# Fitting a Minibinder to a DUF1285 Protein

How can a small helical protein cover a surface that mixes oily side chains with charged ones? Burying nonpolar groups is generally favorable, but a polar group stripped of water needs a new partner. The site here, on a DUF1285 domain-containing protein from Falsirhodobacter, presents both kinds across helices, strands and loops.

Target sequence: MPKTDDAQNAVRGLIRTSGPAPVHLWDPPFCGMIDMRIDREGVWHHEGRPITRPALVQLFSNILKREGEGYVLVTPVEKVGITVEDVPFVVIDAHVAGAGIDLITQVGDRVPLTGLRMAGDVPYAPIRGGMEGRIDRKTFYRLVDLAVEEDGRIGLRTDRFIPIGPAAA

Starting binder, 81 residues: MKAKKKKKKSPFSIIRLLLLALILGPPSPSFIKSLFEAIKEIYKKSPGPGVNPEDFEEFLEFLKEQLEQIKEEIEEEEEEE

A model of the two together, with the target as the first chain:
Amino acid sequence: MPKTDDAQNAVRGLIRTSGPAPVHLWDPPFCGMIDMRIDREGVWHHEGRPITRPALVQLFSNILKREGEGYVLVTPVEKVGITVEDVPFVVIDAHVAGAGIDLITQVGDRVPLTGLRMAGDVPYAPIRGGMEGRIDRKTFYRLVDLAVEEDGRIGLRTDRFIPIGPAAA
Amino acid sequence: MKAKKKKKKSPFSIIRLLLLALILGPPSPSFIKSLFEAIKEIYKKSPGPGVNPEDFEEFLEFLKEQLEQIKEEIEEEEEEE
């Protein structure tokens, strides 16, 4: 099981092994759009076909950057725009981690839950780089099972209270 | 009426090169070497002095790590057979 040690080292080093590149430090010219799309289920498509190799999707997700209302893939020499139908990440799992909760994205990120944004009944969470993930329904129900009531509100208690909504009646 | 803008899309993008190179299947070591040489050529031909050589070297190290993950994934698939 040496992959667990490698993943732990990657999280500590984040920048270099399986984590994102430092895309915010690069300011290359914009070189137009490419036919790449992240759909509402978090699947990456190139020229209308899904990219099915997880490590390749991870490579591209690690050079992804939000710029304004749009998204780009960035290298030191260029950036190109892609289409993101909703948000680029989907949270597919969550685990209690000490006093906190870790979210797992469809591209293998593991990040602490720091807040929720409810758009109607659809939950979004910050993932990285100002980018959000939509929490899938089964994961959200599991988070709600961990929720507590404080001062008339239902929410998740980590080192802080993360509200989900008002308590019933 | 008639659009006069004839702008040829260039295939010399690092990102497009990575897509072409890695979607088709497992890369051989010689193909990986050729891929990195092509990426270095794109860097050399990039306009202006804006790209820091240290940033480019960090990017190459990032790519090496990512390609190793792809290689490991392919090897795991072969073991499942």

All structures and binding outcomes here are computed by a model, not measured. Each variant mutates the working design, the best binder so far, and is judged against it.

## L22->M + F62->V + E73->I

Binder L22 touches target L56, binder F62 covers target A21, N62 and I63, and binder E73 forms a salt bridge with target R53. What happens when all three change?

Result: Predicted affinity decreases sharply, and the model cannot place the binder reliably. Losing a ring and a charge could both matter, but their effects are inseparable here.

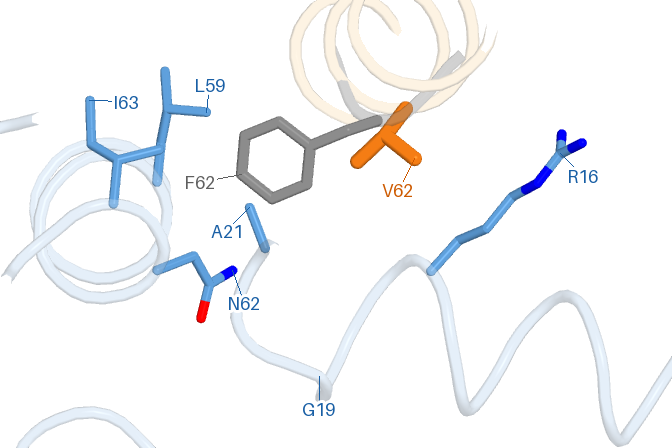
F62->V near target A21, N62 and I63, with the old side chain gray, the new one orange and target residues blue. Only one of the repeated predictions is pictured each time, with dashes for its possible hydrogen bonds; the text follows the consensus of the predictions, so the two can differ.

## F59->R + Q66->L

In the binder's third helix, F59 rests on target W26, T75 and P76, while Q66 touches target L59 and hydrogen-bonds to target N62. Can arginine and leucine take their places?

Result: The variant is far inferior by the score, with no dependable pose. Charge on a largely nonpolar patch and a lost hydrogen bond are both plausible costs.

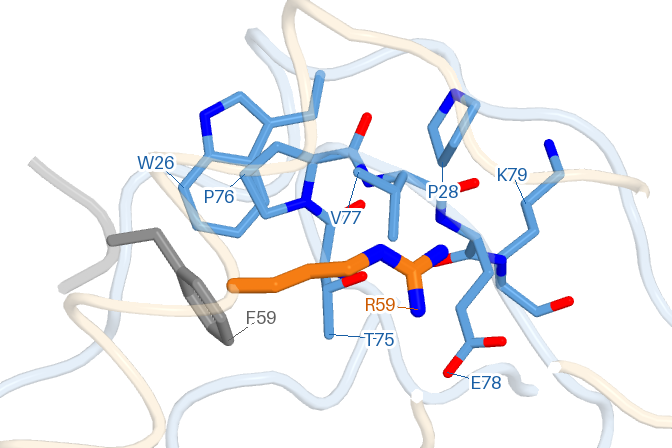
F59->R overlaid on the earlier pose, near target W26, T75 and P76.

## I23->M

Binder I23, in a loop, lies against target H46. What does a longer, unbranched side chain do?

Result: The mutation is predicted to be neutral and is not retained. Methionine keeps the same partner, apparently serving as well as isoleucine.

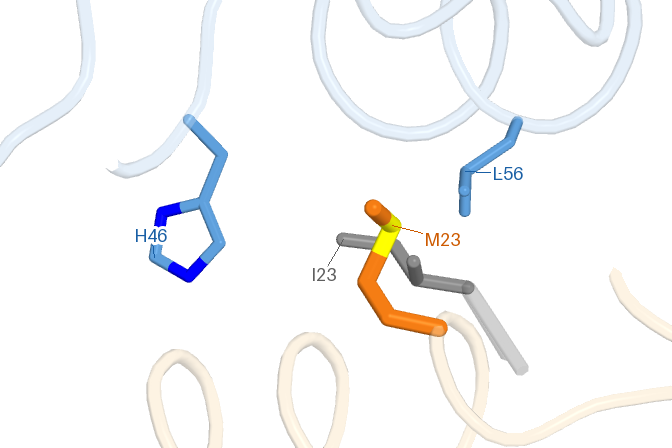
I23->M beside target H46 and L56.

## R16->K + E58->T

Binder R16 grazes target I34, and binder E58 grazes target R16 and P22. How do shorter side chains fare?

Result: Predicted affinity is essentially unchanged, so the working design stays. Binder K16 settles against target I34 and binder T58 against target P22, but these contacts bring no evident net gain.

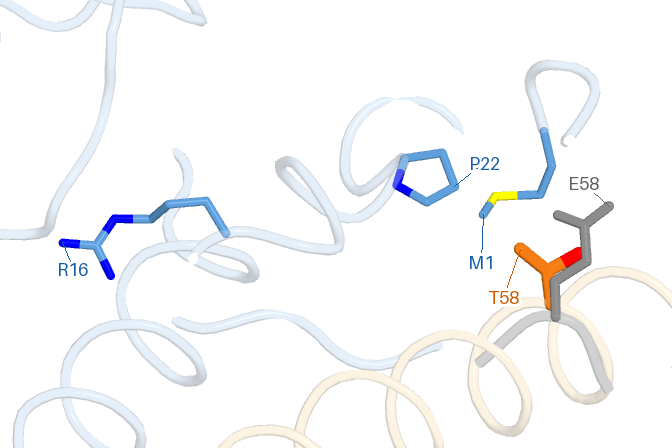
E58->T near target R16 and P22.

## Y43->L

Binder Y43, in the second helix, leans on target V77. How does leucine compare?

Result: Predicted affinity increases, and this becomes the working design. Leucine still meets target V77 and may fit that aliphatic neighbor more easily than a bulky phenol does. Elsewhere, binder I23 gains target I51 and binder D55 gains target P76, while binder V51 and I74 lose contacts, so the benefit may be partly indirect.

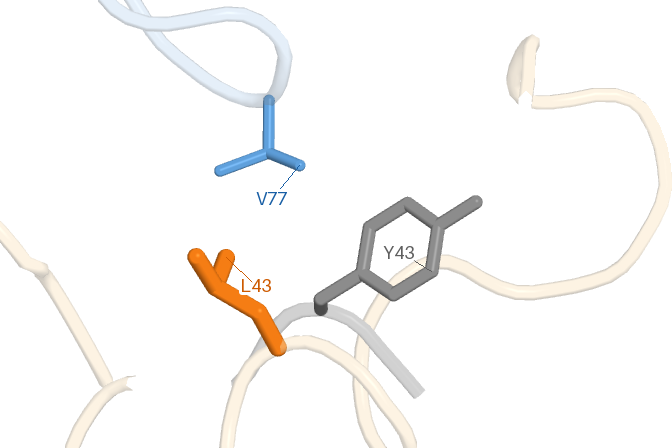
Y43->L against target V77.

## E73->Q

Besides pairing with target R53, binder E73 touches target P54 and A55 and hydrogen-bonds to the latter's backbone. Can an uncharged amide of similar size substitute?

Result: This mutation is predicted to be deleterious. Glutamine retains only the contact with target P54. The carboxylate probably suits this spot because it can both pair with arginine and accept a backbone hydrogen bond.

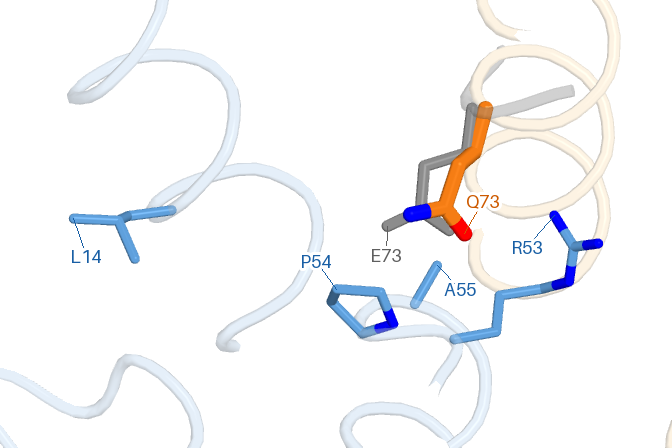
E73->Q beside target R53, P54 and A55.

## F56->W + I70->Q

Binder F56 touches target P76 and V77, and binder I70 sits against target A55 and L56. What follows from enlarging one and making the other polar?

Result: Predicted affinity decreases steeply. Tryptophan keeps both partners, but glutamine loses target L56, and binder L43 and E73 also lose packing. An amide may suit that nonpolar spot poorly, though the larger ring could contribute.

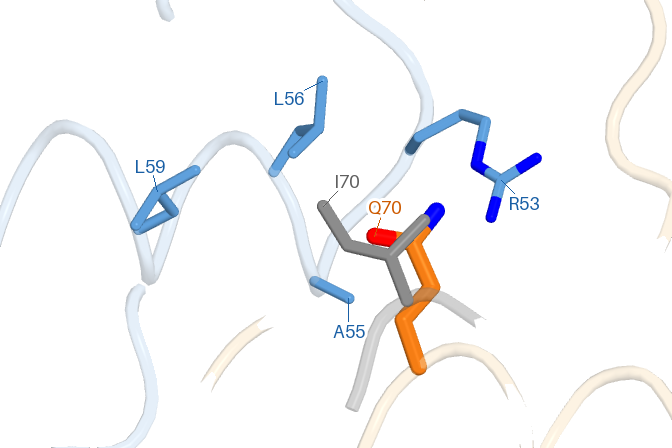
I70->Q near target A55, L56 and L59.

## I74->E

Binder I74 only brushes target R53, which already pairs with binder E73 and E77. What does another glutamate do here?

Result: By the score, the variant is greatly inferior. Binder E74 forms a salt bridge with target R53, and binder L22 gains a backbone hydrogen bond to it, but both original bridges disappear. The new acid seems to compete for one arginine, and may also repel its acidic neighbors.

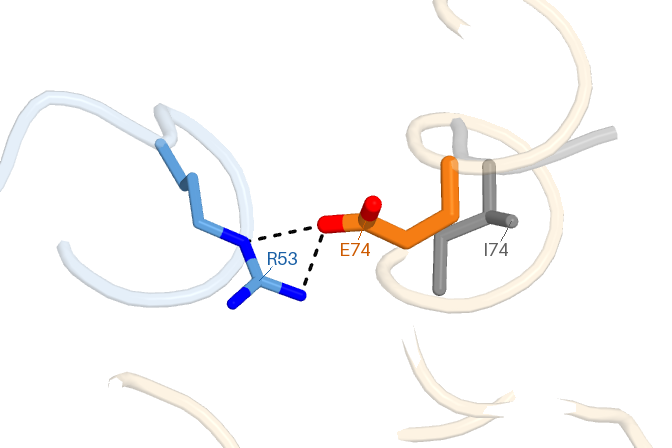
I74->E beside target R53.

## F59->W + E65->Q

Binder F59 covers target W26, T75 and P76, whereas binder E65 skims target S18. How are a larger ring and a neutral amide received?

Result: The pair is predicted to be strongly deleterious. Tryptophan touches the same three residues, and glutamine skims target T17. These contacts do not explain the loss, although a strained fit of the ring is possible.

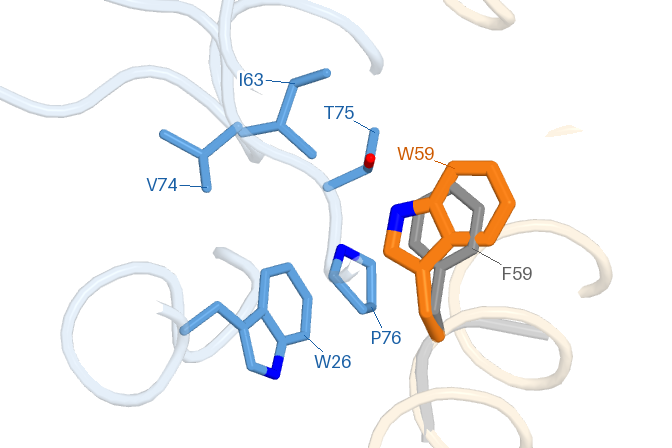
F59->W among target W26, T75 and P76.

## I23->M + D55->A + Q69->N

Binder I23 now touches target H46 and I51, binder D55 lies on target W26 and P76, and binder Q69 grazes target A55. What do these mutations do together?

Result: The variant is superior by the score, and all three are carried forward. Methionine keeps both partners, alanine keeps target P76, asparagine hydrogen-bonds to target T17, and binder I74 regains target R53. Since I23->M alone was predicted neutral earlier, the new hydrogen bond or removal of charge beside nonpolar rings may be responsible, but neither is isolated.

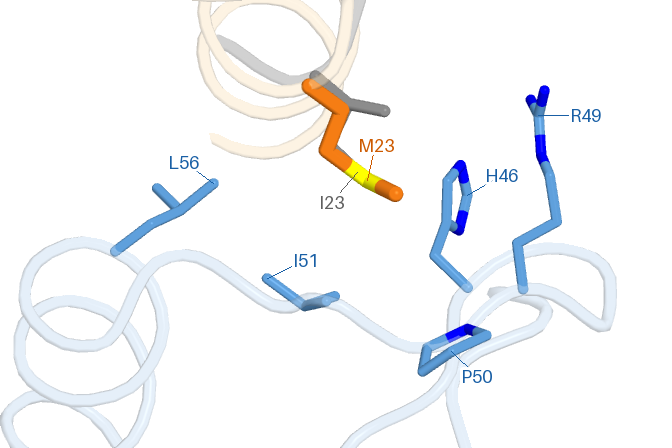
I23->M near target H46, R49 and I51.

## P11->T

Binder P11, in the loop before the first helix, has no lasting contact with the target. Does replacing its rigid ring matter?

Result: The predicted effect is neutral, and proline stays. Threonine also makes no consistent contact, which probably explains the indifference.

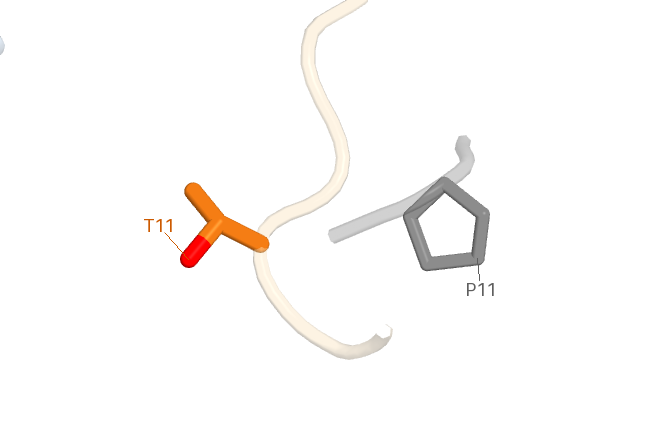
P11->T with the old binder overlaid on the new pose and no target residue near enough to draw.

## I70->G

Binder I70 rests on target A55 and L56. What happens without its side chain?

Result: There is a large decrease in predicted affinity. Glycine makes no lasting contact and the pose shifts. Binder L22 gains a backbone hydrogen bond to target R53, but binder E73 loses its salt bridge and binder M23 leaves target H46. Isoleucine likely braces this region, as I70->Q also suggested, and glycine may weaken the helix too.

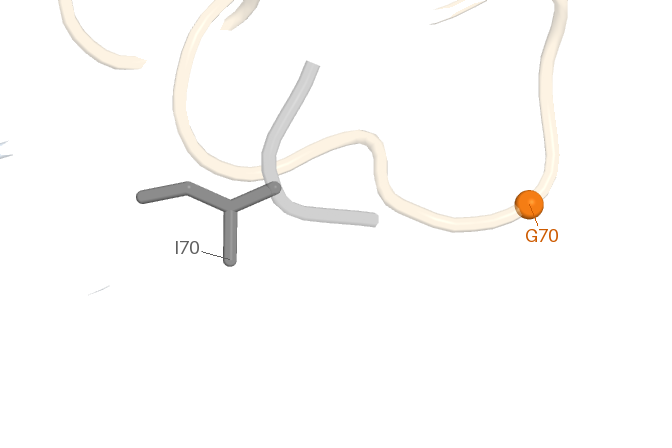
I70->G with the old binder overlaid on the new pose and no target residue within drawing range.

## E65->Y

Binder E65 lightly touches target S18. What does an aromatic ring do here?

Result: The two designs are about equal by the score, so glutamate remains. Tyrosine packs against target S18 without evident benefit. This tolerance hints that F59->W drove the earlier loss alongside E65->Q, without proving it.

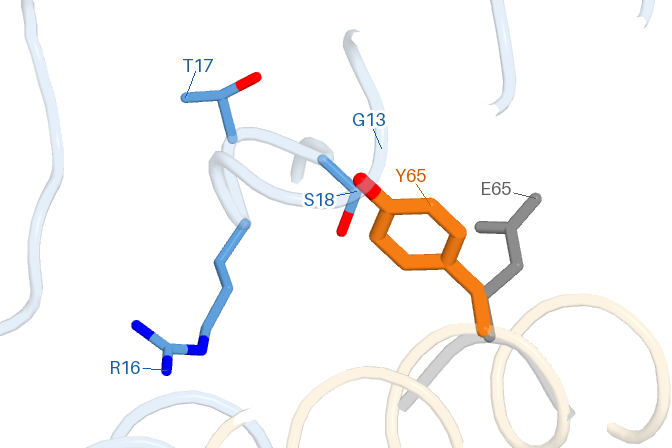
E65->Y near target T17 and S18.

## I15->V + L18->K + L19->M

These binder residues line the first helix. I15 touches target L73, T75, E78 and V80, L18 touches target L59 and F60, and L19 touches target M36, H46 and F60. How does the helix respond to all three mutations?

Result: Predicted affinity decreases drastically, and no reliable pose emerges. Burying lysine against a hydrophobic surface is a likely cost, though the subtler mutations may add to it.

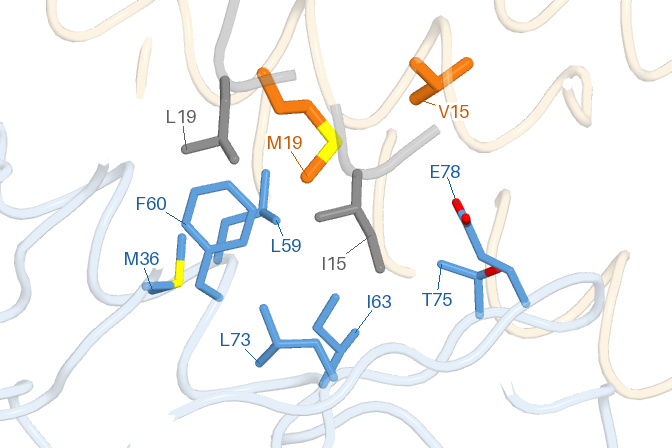
I15->V and L19->M overlaid on the earlier pose, near target M36, F60, L73 and T75.

## L18->V + E58->S + E77->L

Binder L18 meets target L59 and F60, binder E58 brushes target P22 and W26, and binder E77 pairs with target R53. What comes of two smaller side chains and an oily one?

Result: The combination is predicted to be highly deleterious. Valine loses target L59, serine remains peripheral, and leucine makes no lasting contact. Binder I74 also leaves target R53. Thinner packing and the missing salt bridge may share responsibility.

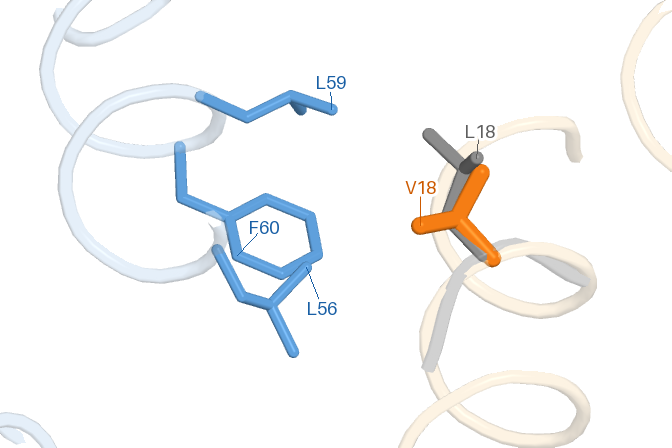
L18->V near target L56, L59 and F60.

## F62->G + I74->Y

Binder F62 spans target A21, N62 and I63, while binder I74 lies along target R53. What if the first loses a ring and the second gains one?

Result: The variant is much inferior by the score, and its placement is uncertain. Both variants that remove binder F62 lack a reliable pose, suggesting an anchoring role, but each carries other mutations.

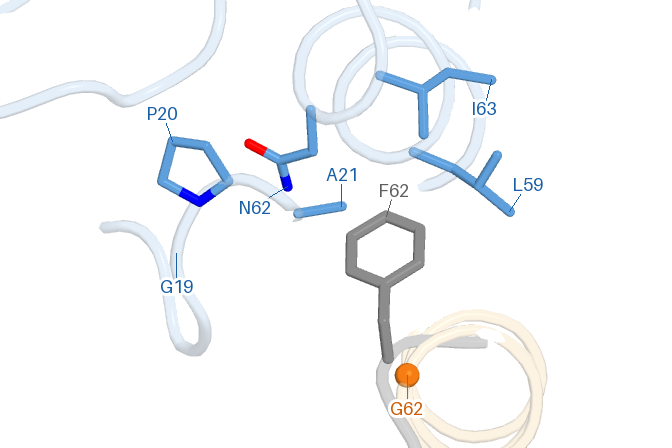
F62->G overlaid on the earlier pose, near target A21, N62 and I63.

## P26->N + E54->K

Binder P26, in a loop, just reaches target R53, and binder E54 has no persistent target contact. What do an amide and a charge reversal bring?

Result: The pair is predicted to be beneficial and joins the working design. Asparagine hydrogen-bonds to target R53, while lysine makes no steady contact. A neutral partner may complement the arginine without displacing its glutamates, though the charge reversal could also contribute.

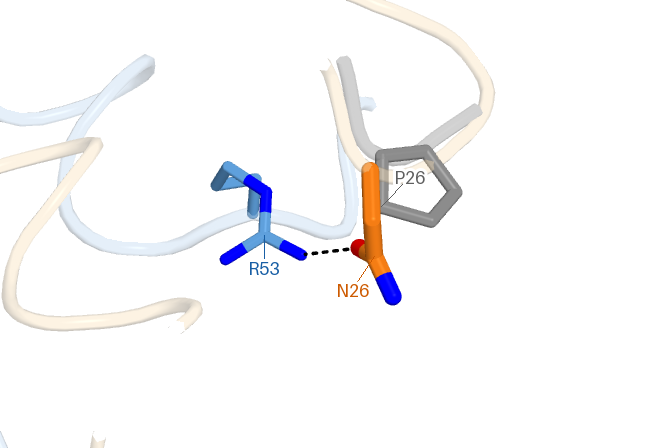
P26->N beside target R53.

## L19->F + F56->N + E73->Q

Binder L19 touches target M36, H46 and F60, binder F56 now lacks a steady contact, and binder E73 engages target R53, P54 and A55. How does this combination fare?

Result: Predicted affinity decreases. Phenylalanine trades target M36 for I51, asparagine grazes target P76, and glutamine only brushes target L14. Binder L22 and G25 gain backbone hydrogen bonds to target R53, but both salt bridges to it vanish. E73->Q, already predicted deleterious alone, may account for much of this.

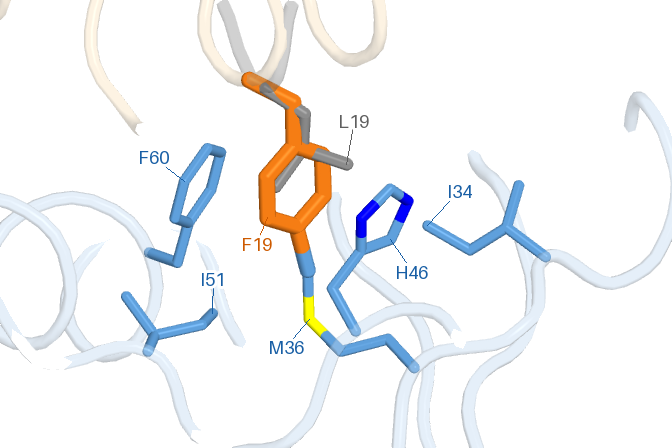
L19->F near target M36, H46, I51 and F60.

## What the target wants

The best design carries I23->M + P26->N + Y43->L + E54->K + D55->A + Q69->N. It is far superior to the start by the score, with a confidently modelled interface.

Final binder: MKAKKKKKKSPFSIIRLLLLALMLGNPSPSFIKSLFEAIKEILKKSPGPGVNPKAFEEFLEFLKEQLENIKEEIEEEEEEE

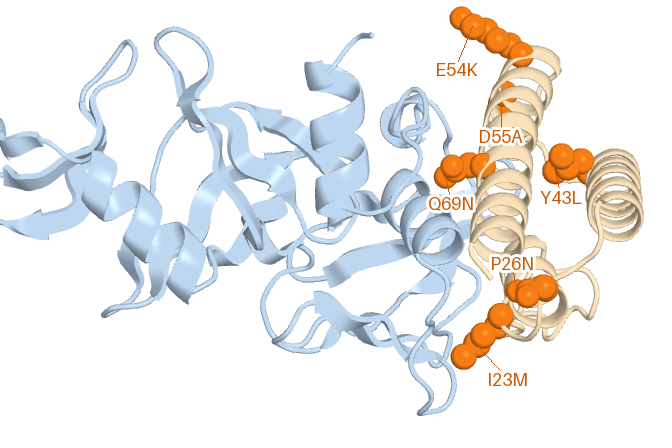
The final complex, with the target pale blue, the binder pale orange and mutated side chains as orange spheres.

The predictions favor a well-fitted hydrophobic face. Binder I15, L18, L19 and L22 cover the surface around target L73, F60 and L56, while binder S13 and the backbone of I14 and I15 hydrogen-bond to target E78. They also favor keeping phenylalanine at binder positions 59 and 62, although evidence for these rings and the first helix comes from combined mutations. Single mutations support leucine at binder position 43, against target V77, and isoleucine at 70, against target A55 and L56.

Around target R53, the preferred arrangement is binder glutamates at 73 and 77, isoleucine at 74 and asparagine at 26. Binder positions 11, 16, 23 and 65 appear tolerant of the substitutions tried. The predictions argue against shrinking the hydrophobic anchors, putting charge among them, neutralizing binder E73 or crowding target R53 with another acid.